What a small helical domain and its strand ask of an antibody

The starting design is an antibody Fv, a VH and a VL domain that together cup one patch of a DUF3489 domain-containing protein from Rhodobacterales. Everything said here about structure and binding comes from computer prediction, and nothing was measured.

Target sequence: MIIDPKSKTKVQASKPTGQKLTRQQQLAKLLCRKSGASVAQIQKAFGWQPHTARAAISMLRKGGMAIERTDTGKGPVYGAASEG
Starting design, VH then VL: VH: QVQLVQSGGGLVKPGGSLRLSCAASGFTFSNFPMSWIRQAPGKGLEWVSDIDSDGGDTEYADFVKGRLTISRDNVKNSMYLHMNSLRVEDTAVYYCARFNFSASVWGQGTLVTVSA VL: EIVMTQSPGTLSLSPGETATLSCRASQMIDDFNLAWYQQRRGQAPRLLIYGASNRATDTPDRFRGSGSGTDFILTISRLEPEDFAVYYCQYYHDSPITFGQGTKLEIK

The two are predicted to dock like this:
């Protein structure tokens, strides 16, 4: 049987119907904590390098999430801003 | 548009029970921890209870442990305070609130009166 | 457990004056965790200052927060009639939330 080069069917299995969160959704919830999160806290929660953590914050902002940064003696803390 | 609307409350005798409700709109409720704060007439603000975004972790002030239970329904975008074995000193306005480090959102308050 | 103690309990002033309200923490706290709230009669509290010195959205610039460590100050310049209210400091963190007992700012 000749294999058709166009037979590459990309089967995207649908996600289970359960409540599985993406990394981006998980980060959004972390930033919605009362205290928000520092870059170090984000790194620890996801096993990321600092650059990856900052890039992930930037991606949430580009996606429309209002994120506020407050500088502290231990570095910046990020959190959800009021939408009002 | 971000809003917390409370319901429940009223007059009950000592030993009675009530359920307070707090309905959220205008934000992704399931992302946020929530709080109950109370204020007795003429008195200051007093923290009552917290619940995390998933409902898995709850915390209570010492004076209400065992009598009050916080819960949430993230499908209905609602939080509840189940109040049992109420005492006269539980008479207060009860607020639901969402706290962030740079913002807070408060419900309008619900009066609970415990009187013989 | 951190206790927040406010002074004075009541402060009587006239419109146009400057109010100075104190909040003391029972131990050193991070300034990030200190907030100030205003509550007008018959209303829910509203956030004025977060992180000890940052004005929240819609807080007039006559409200200024300062201090660090254990001693924090709210200064309200050029008092307006609507500023006569009760003010609470708050030690803010994941749990529990702790309020001071309040300072009532009343018209003289």
């Amino acid at each position: 049987m000749i294999i058709d080069p166009k037979s590459k069917t990309k089967v995207q299995a649908s996600k289970p119907t359960g409540q599985k969160l993406t990394r981006q959704q998980q980060l959004a919830k972390l930033l919605c904590r009362k205290s928000g999160a520092s870059v170090a806290q984000i790194q620890k929660a996801f096993g990321w390098q600092p650059h990856t953590a900052r890039a992930a914050i930037s991606m949430l902002r580009k996606g429309g999430m209002a994120i506020e940064r407050t500088d502290t003696g231990k570095g910046p803390v990020y959190g959800a801003a009021s939408e009002g | 548009q971000v809003q917390l609307v409370q319901s429940g409350g009223g007059l009950v005798k000592p030993g009675g029970s009530l359920r307070l409700s707090c309905a959220a709109s205008g934000f992704t409720f399931s992302n946020f921890p929530m709080s109950w704060i109370r204020q007795a007439p003429g008195k200051g603000l007093e923290w009552v209870s917290d619940i995390d975004s998933d409902g898995g972790d709850t915390e209570y002030a010492d004076f209400v442990k065992g009598r009050l239970t916080i819960s949430r329904d993230n499908v209905k975008n609602s939080m509840y305070l189940h109040m049992n074995s109420l005492r006269v000193e539980d008479t207060a306005v009860y607020y639901c609130a969402r706290f962030n480090f740079s913002a807070s959102v408060w419900g309008q308050g619900t009066l609970v009166t415990v009187s013989a | 457990e951190i206790v927040m103690t406010q002074s004075p309990g009541t402060l009587s002033l006239s419109p146009g004056e400057t109010a100075t309200l104190s909040c003391r923490a029972s131990q050193m706290i991070d300034d990030f965790n200190l907030a100030w709230y205003q509550q007008r009669r018959g209303q829910a509290p509203r956030l004025l200052i977060y992180g000890a010195s940052n004005r929240a959205t819609d807080t007039p610039d006559r409200f200024r927060g300062s201090g660090s460590g254990t001693d924090f100050i709210l200064t309200i310049s050029r008092l307006e009639p609507e500023d006569f209210a009760v003010y609470y400091c708050q030690y803010y963190h994941d749990s529990p939330i702790t309020f001071g007992q309040g300072t009532k700012l009343e018209i003289k």

Residues are counted sequentially along each chain as shown, not by an antibody numbering scheme. H: marks the binder's heavy chain and L: its light chain; residues of the target are called the target's.

In the starting model, the target's K34 is the hub. H:D50 forms a salt bridge with it, H:F101 and L:D94 reach it through their backbones, L:Y92 hydrogen-bonds to its backbone, and H:F99, L:Y92 and L:I97 pack against it. Around this hub, H:F32 covers the target's C32 and A80, H:P33 lies on R33, and H:F101 also covers E68, T70, Y78 and G79. L:F32 rests on S35, T72 and V77.

What happens if the light chain's second loop gains a negative charge, through L:N54D? The asparagine makes only light contact with the target's T70. The edit is predicted to be highly damaging, so the parent sequence stays as it is. The model no longer settles on a dependable placement, leaving no new contacts to read. One plausible reason is charge repulsion, since the target's acidic E68 and D71 lie close to T70 in sequence.

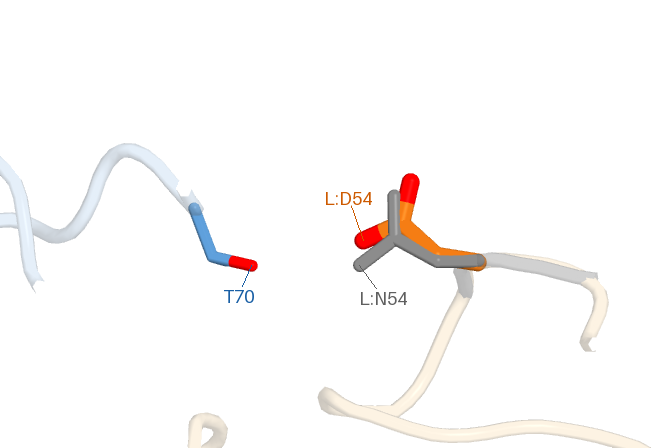
Close-up of L:N54D near the target's T70, with the old side chain gray, the new one orange and the target blue, the variant laid onto the earlier design's pose. Each close-up shows one of several predicted models, with close polar atoms joined by dashes; only those that persist from model to model count as bonds in the text.

Can a larger aromatic ring serve in the first heavy loop, as in H:F32W? The phenylalanine packs on the target's C32 and A80. This variant scores far below the parent sequence, which is kept. W32 still covers both residues, and H:S53 gains a hydrogen bond to K29, but the H:D50 salt bridge with K34, the H:A103 packing on S82 and the L:Y92 bond to K34's backbone all disappear. The bulkier tryptophan probably displaces its neighbors.

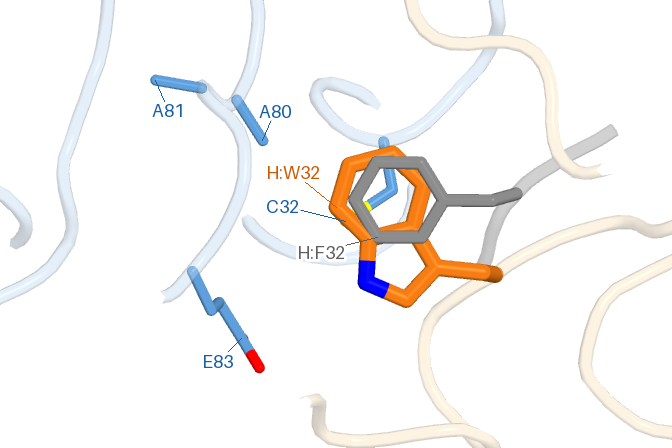
Close-up of H:F32W with the target's C32, A80, A81 and E83.

What does a smaller side chain do in the third light loop, with L:H93T? The histidine only grazes the target's K34 and S35. The edit is computed to be favorable, and L:T93 joins the parent sequence. The threonine itself still only grazes the same two residues. Nearby, the L:D94 side chain now bonds to S35 and to K34's backbone, and H:F101 reaches G36, while H:S102 loses its bond to E68. Perhaps the smaller residue lets the loop settle more closely.

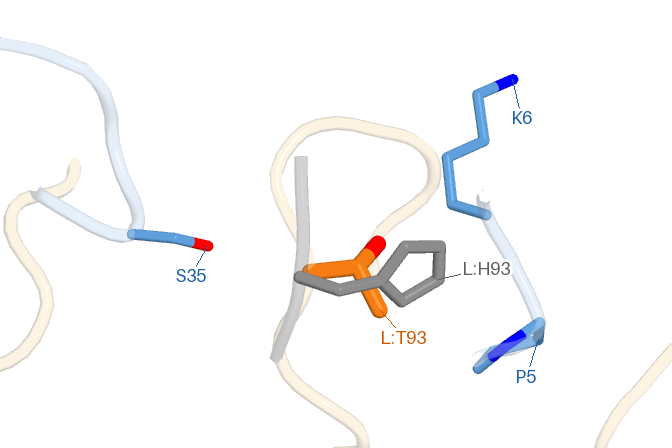
Close-up of L:H93T with the target's P5, K6 and S35, the old binder laid onto the new pose.

How does the hub respond to two edits at once, H:P33R and L:Y92F? The proline packs on the target's R33 and K34; the tyrosine packs on K34 and hydrogen-bonds to its backbone. Together they are expected to hurt badly, and the parent sequence is unchanged. R33 of the heavy chain now packs on the target's K34 but sets like charge beside it, which is a likely cost. L:F92 keeps the packing and loses the hydrogen bond. The pair was tried only together, so the blame can't be divided.

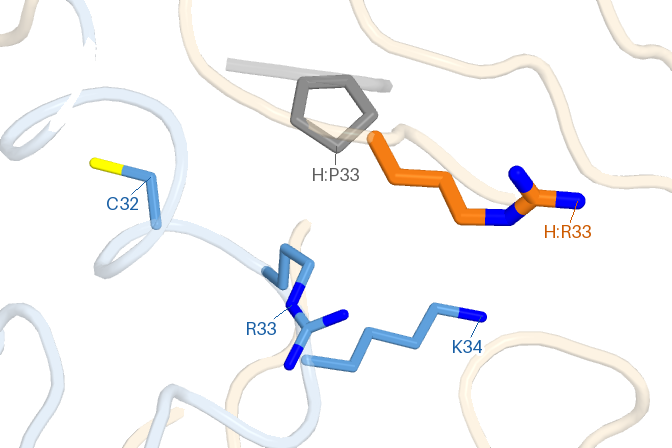
Close-up of H:P33R with the target's C32, R33 and K34.

And if that tyrosine is removed altogether, with L:Y92G alongside H:R98K? The arginine only brushes the target's A81 and S82, while L:Y92 holds K34 as before. The double variant is inferior by a wide margin in the score, and neither edit is kept. No reliable placement emerges. Glycine has no side chain to cover K34, which may be the larger loss, though the two edits are not separated.

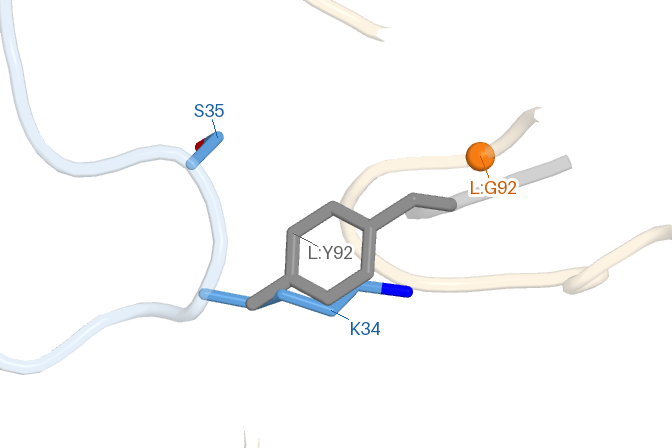
Close-up of L:Y92G with the target's K34 and S35.

What of L:Y50M together with L:S95D? The tyrosine hydrogen-bonds to the target's E68 and packs on T70; the serine has no steady contact. The pair is computed to be strongly unfavorable, so the parent sequence carries on without it. Again the model gives no trustworthy pose. Methionine cannot replace the tyrosine's hydrogen bond, but the new aspartate could equally be at fault.

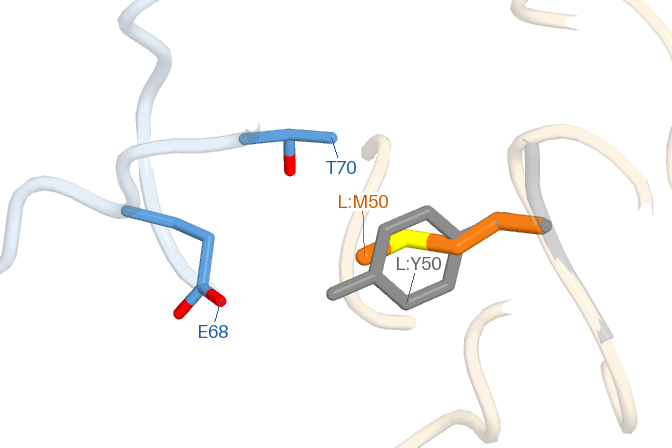
Close-up of L:Y50M with the target's E68 and T70, the variant laid onto the earlier design's pose.

Would a big aromatic residue help at the edge of the first heavy loop, with H:N31Y? The asparagine packs on the target's K29 and C32. The edit is predicted to be neutral, and the parent sequence keeps its asparagine. Y31 spreads over A28, K29 and C32, and H:D54 gains a salt bridge with K29. The contacts don't explain why these additions earn nothing.

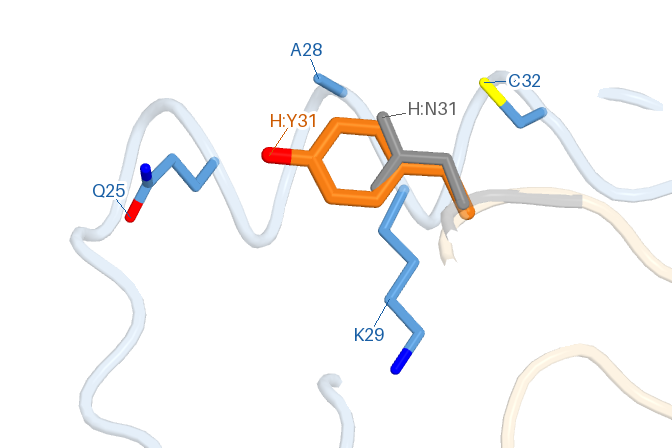
Close-up of H:N31Y with the target's Q25, A28, K29 and C32.

Now take H:N100S and L:N54F together. H:N100 lightly touches the target's C32, K34, A80 and A81, and L:N54 lightly touches T70. This variant scores above the parent sequence and replaces it, both edits included. S100 still makes only light contacts, now with R33, K34 and A80, whereas F54 packs firmly on T70. H:S30, through its backbone, and H:S53 each gain a hydrogen bond to K29, and H:F101 reaches S35, though L:F32 lets go of S35. The new aromatic packing is a likely contributor, but the edits share the credit.

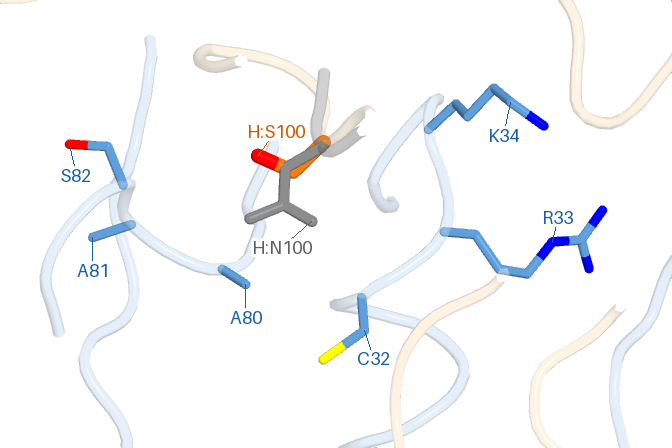
Close-up of H:N100S with the target's C32, R33, K34, A80, A81 and S82.

Does the third heavy loop need its aromatic residue, or will H:F101Q do? The phenylalanine packs on the target's S35, E68, Y78 and G79, and its backbone bonds to that of K34. The edit is predicted to be severely damaging, and the parent sequence stands. Q101 keeps only a hydrogen bond to G79's backbone. The whole pose shifts, and contacts from H:S30, H:P33 and H:D50 go with it. A polar side chain probably cannot replace so much aromatic packing.

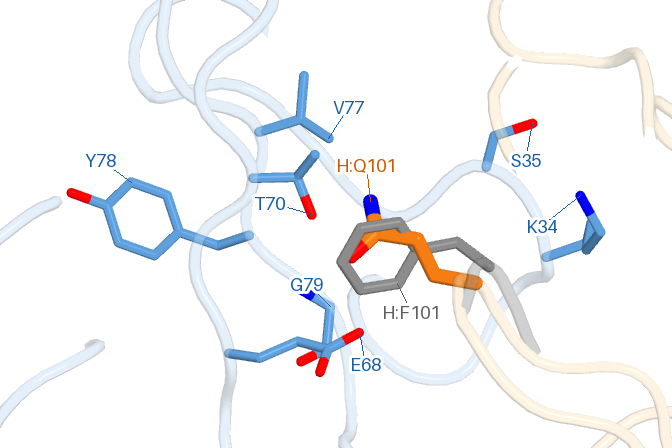
Close-up of H:F101Q with the target's K34, S35, E68, T70, V77, Y78 and G79.

Does H:N31Y fare differently in this newer parent sequence? Here the asparagine packs on the target's C32 alone. The result is level with the parent sequence, which is retained. The tyrosine again covers A28, K29 and C32, but the H:S30 backbone bond to K29 is lost. The added packing may simply offset that loss.

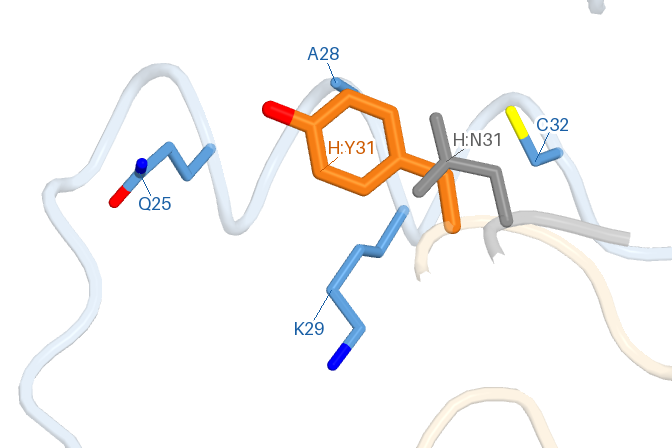
Close-up of H:N31Y, made in the newer parent sequence, with the target's Q25, A28, K29 and C32.

What does one extra carbon do in the second heavy loop, in H:D57E? The aspartate just brushes the target's K10. The edit is expected to be tolerated, making no real difference, and it is not taken up. E57 has no steady contact, while H:N31 now also packs on K29. The charge is unchanged and the original contact was slight, so little was at stake.

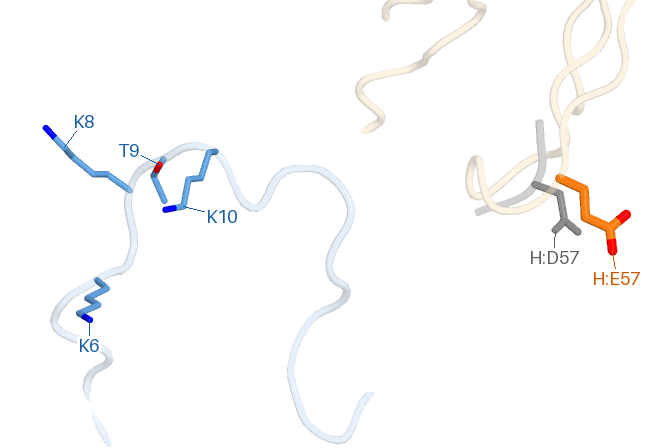
Close-up of H:D57E with the target's K6, K8, T9 and K10.

If tyrosine can be tried at H:31, what about the same ring without its hydroxyl, H:N31F? The asparagine still packs on the target's C32. This variant scores below the parent sequence, which remains. F31 covers A28, K29 and C32, just as the tyrosine did. The H:S30 bond to K29 goes, as it did with tyrosine, and so does the L:Y50 bond to E68. The missing hydroxyl may matter, but the contacts alone don't settle it.

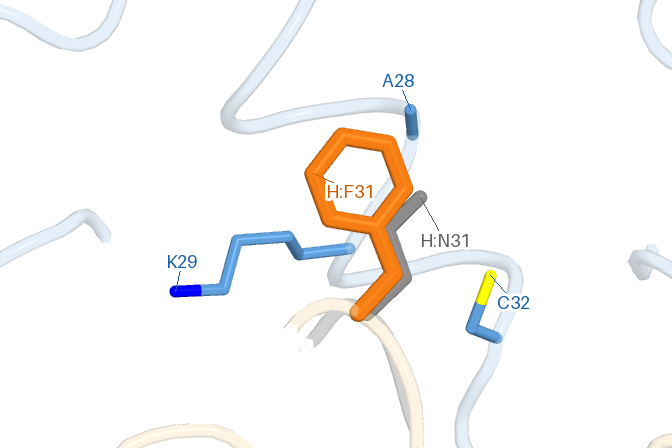
Close-up of H:N31F with the target's A28, K29 and C32.

Can the first light loop use a hydroxyl, as in L:F32Y? The phenylalanine packs on the target's T70, T72 and V77. By the score, the variant is neither superior nor inferior, so the parent sequence is kept. Y32 packs on T72 and K74 and bonds to G73's backbone, and H:S100 gains a bond to A80's backbone. In exchange, H:F101 loses its packing on E68, Y78 and G79. New polar contacts seem to balance lost packing.

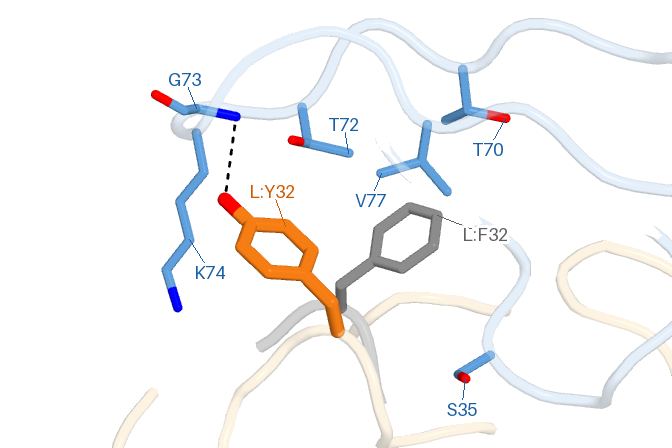
Close-up of L:F32Y with the target's S35, T70, T72, G73, K74 and V77.

What if L:Y50 keeps its ring but loses its hydroxyl, in L:Y50F with H:G56A? The tyrosine hydrogen-bonds to the target's E68 and T70 and packs on T70; the glycine barely meets A13. The pair is predicted to be damaging, and the parent sequence is untouched. F50 still packs on T70 without the hydrogen bonds, and A56 has no steady contact. Losing the hydroxyl is the likelier cause, though H:G56A is not ruled out.

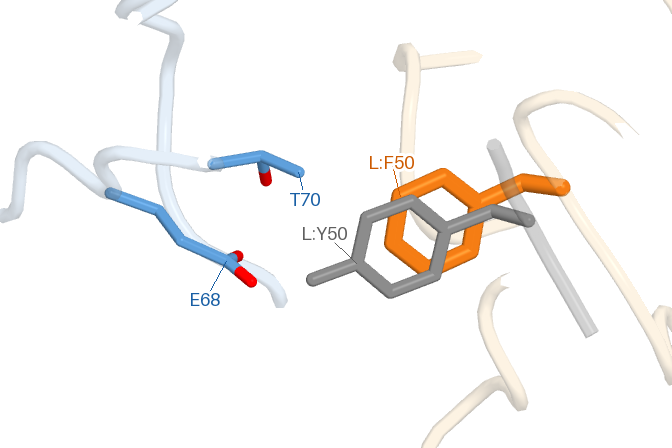
Close-up of L:Y50F with the target's E68 and T70.

And if L:32 gives up its ring entirely, with L:F32I? The phenylalanine packs on the target's T70, T72 and V77. The edit is predicted to be advantageous, and I32 enters the parent sequence. The isoleucine only grazes T72. H:S100 gains its bond to A80's backbone and H:F101 loses E68, Y78 and G79, but the tyrosine variant showed both changes without any benefit. What differs is that L:F54 now packs on D71 too; a smaller neighbor may give it room.

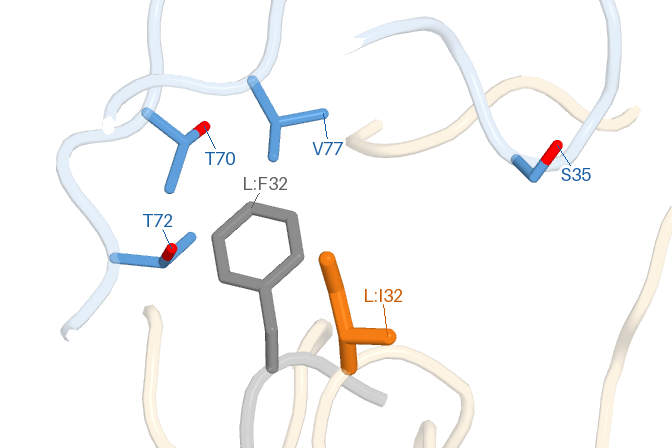
Close-up of L:F32I with the target's S35, T70, T72 and V77.

Does that position need to be greasy at all, or will L:I32S serve? The isoleucine only grazes the target's T72. The score hardly moves, and the parent sequence keeps its isoleucine. S32 has no steady contact, and the pose shifts somewhat. With so little contact to lose, a small polar residue is plausibly no worse.

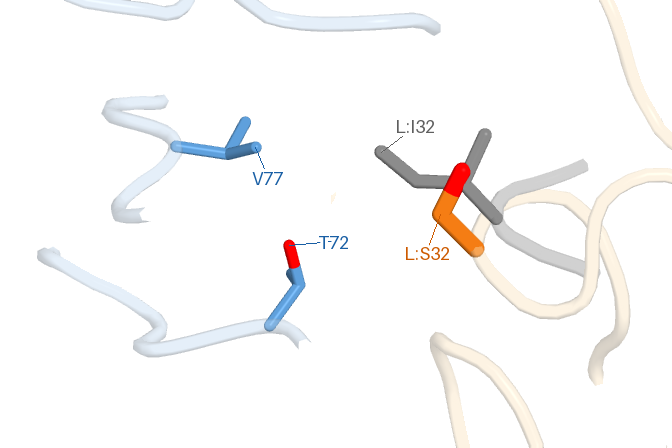
Close-up of L:I32S with the target's T72 and V77.

The best design overall is therefore the start plus L:H93T, H:N100S, L:N54F and L:F32I. It scores far above the starting design, and its predicted interface is confident.

Final design, VH then VL: VH: QVQLVQSGGGLVKPGGSLRLSCAASGFTFSNFPMSWIRQAPGKGLEWVSDIDSDGGDTEYADFVKGRLTISRDNVKNSMYLHMNSLRVEDTAVYYCARFSFSASVWGQGTLVTVSA VL: EIVMTQSPGTLSLSPGETATLSCRASQMIDDINLAWYQQRRGQAPRLLIYGASFRATDTPDRFRGSGSGTDFILTISRLEPEDFAVYYCQYYTDSPITFGQGTKLEIK

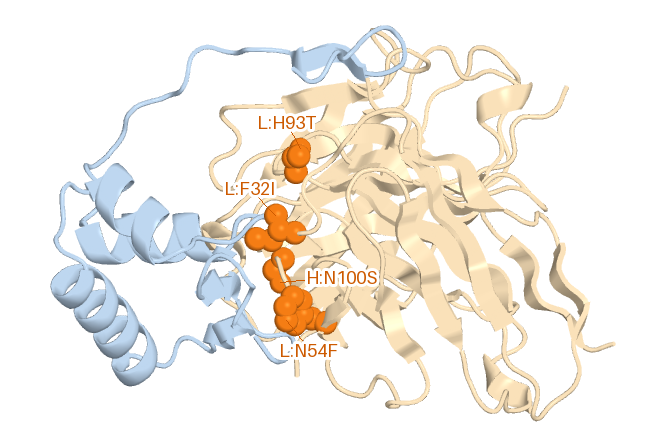
The whole final complex, with the target pale blue, the binder pale orange and the side chains that differ from the start shown as orange spheres.

So what does this target want from a binder? The predictions favor a firm hold on its K34: an acid at H:D50, aromatic or greasy cover from H:F99, L:Y92 and L:I97, and backbone bonds from H:F101 and L:D94. L:D94 also forms a salt bridge with the target's R33 in the final model. Added positive charge looks unwise beside these basic residues, although H:P33R was tried only with L:Y92F. Both replacements of L:Y92 sat in failing pairs, so keeping the tyrosine is the cautious choice.

Phenylalanine is favored at H:101, where glutamine fails badly, and at H:32, where tryptophan appears too large. Over the target's T70, the predictions favor an aromatic residue at L:54, with some doubt because L:N54F arrived with H:N100S, and they warn clearly against aspartate there. Tyrosine looks best at L:50, where its hydroxyl can reach E68 and T70, though both replacements came with other edits. Small residues suit L:93 and, less certainly, H:100. L:32 does not need a ring: isoleucine is preferred over phenylalanine, and serine does about as well as isoleucine. At H:31, asparagine and tyrosine are equivalent, while phenylalanine is worse. More contact, then, is not always a better score.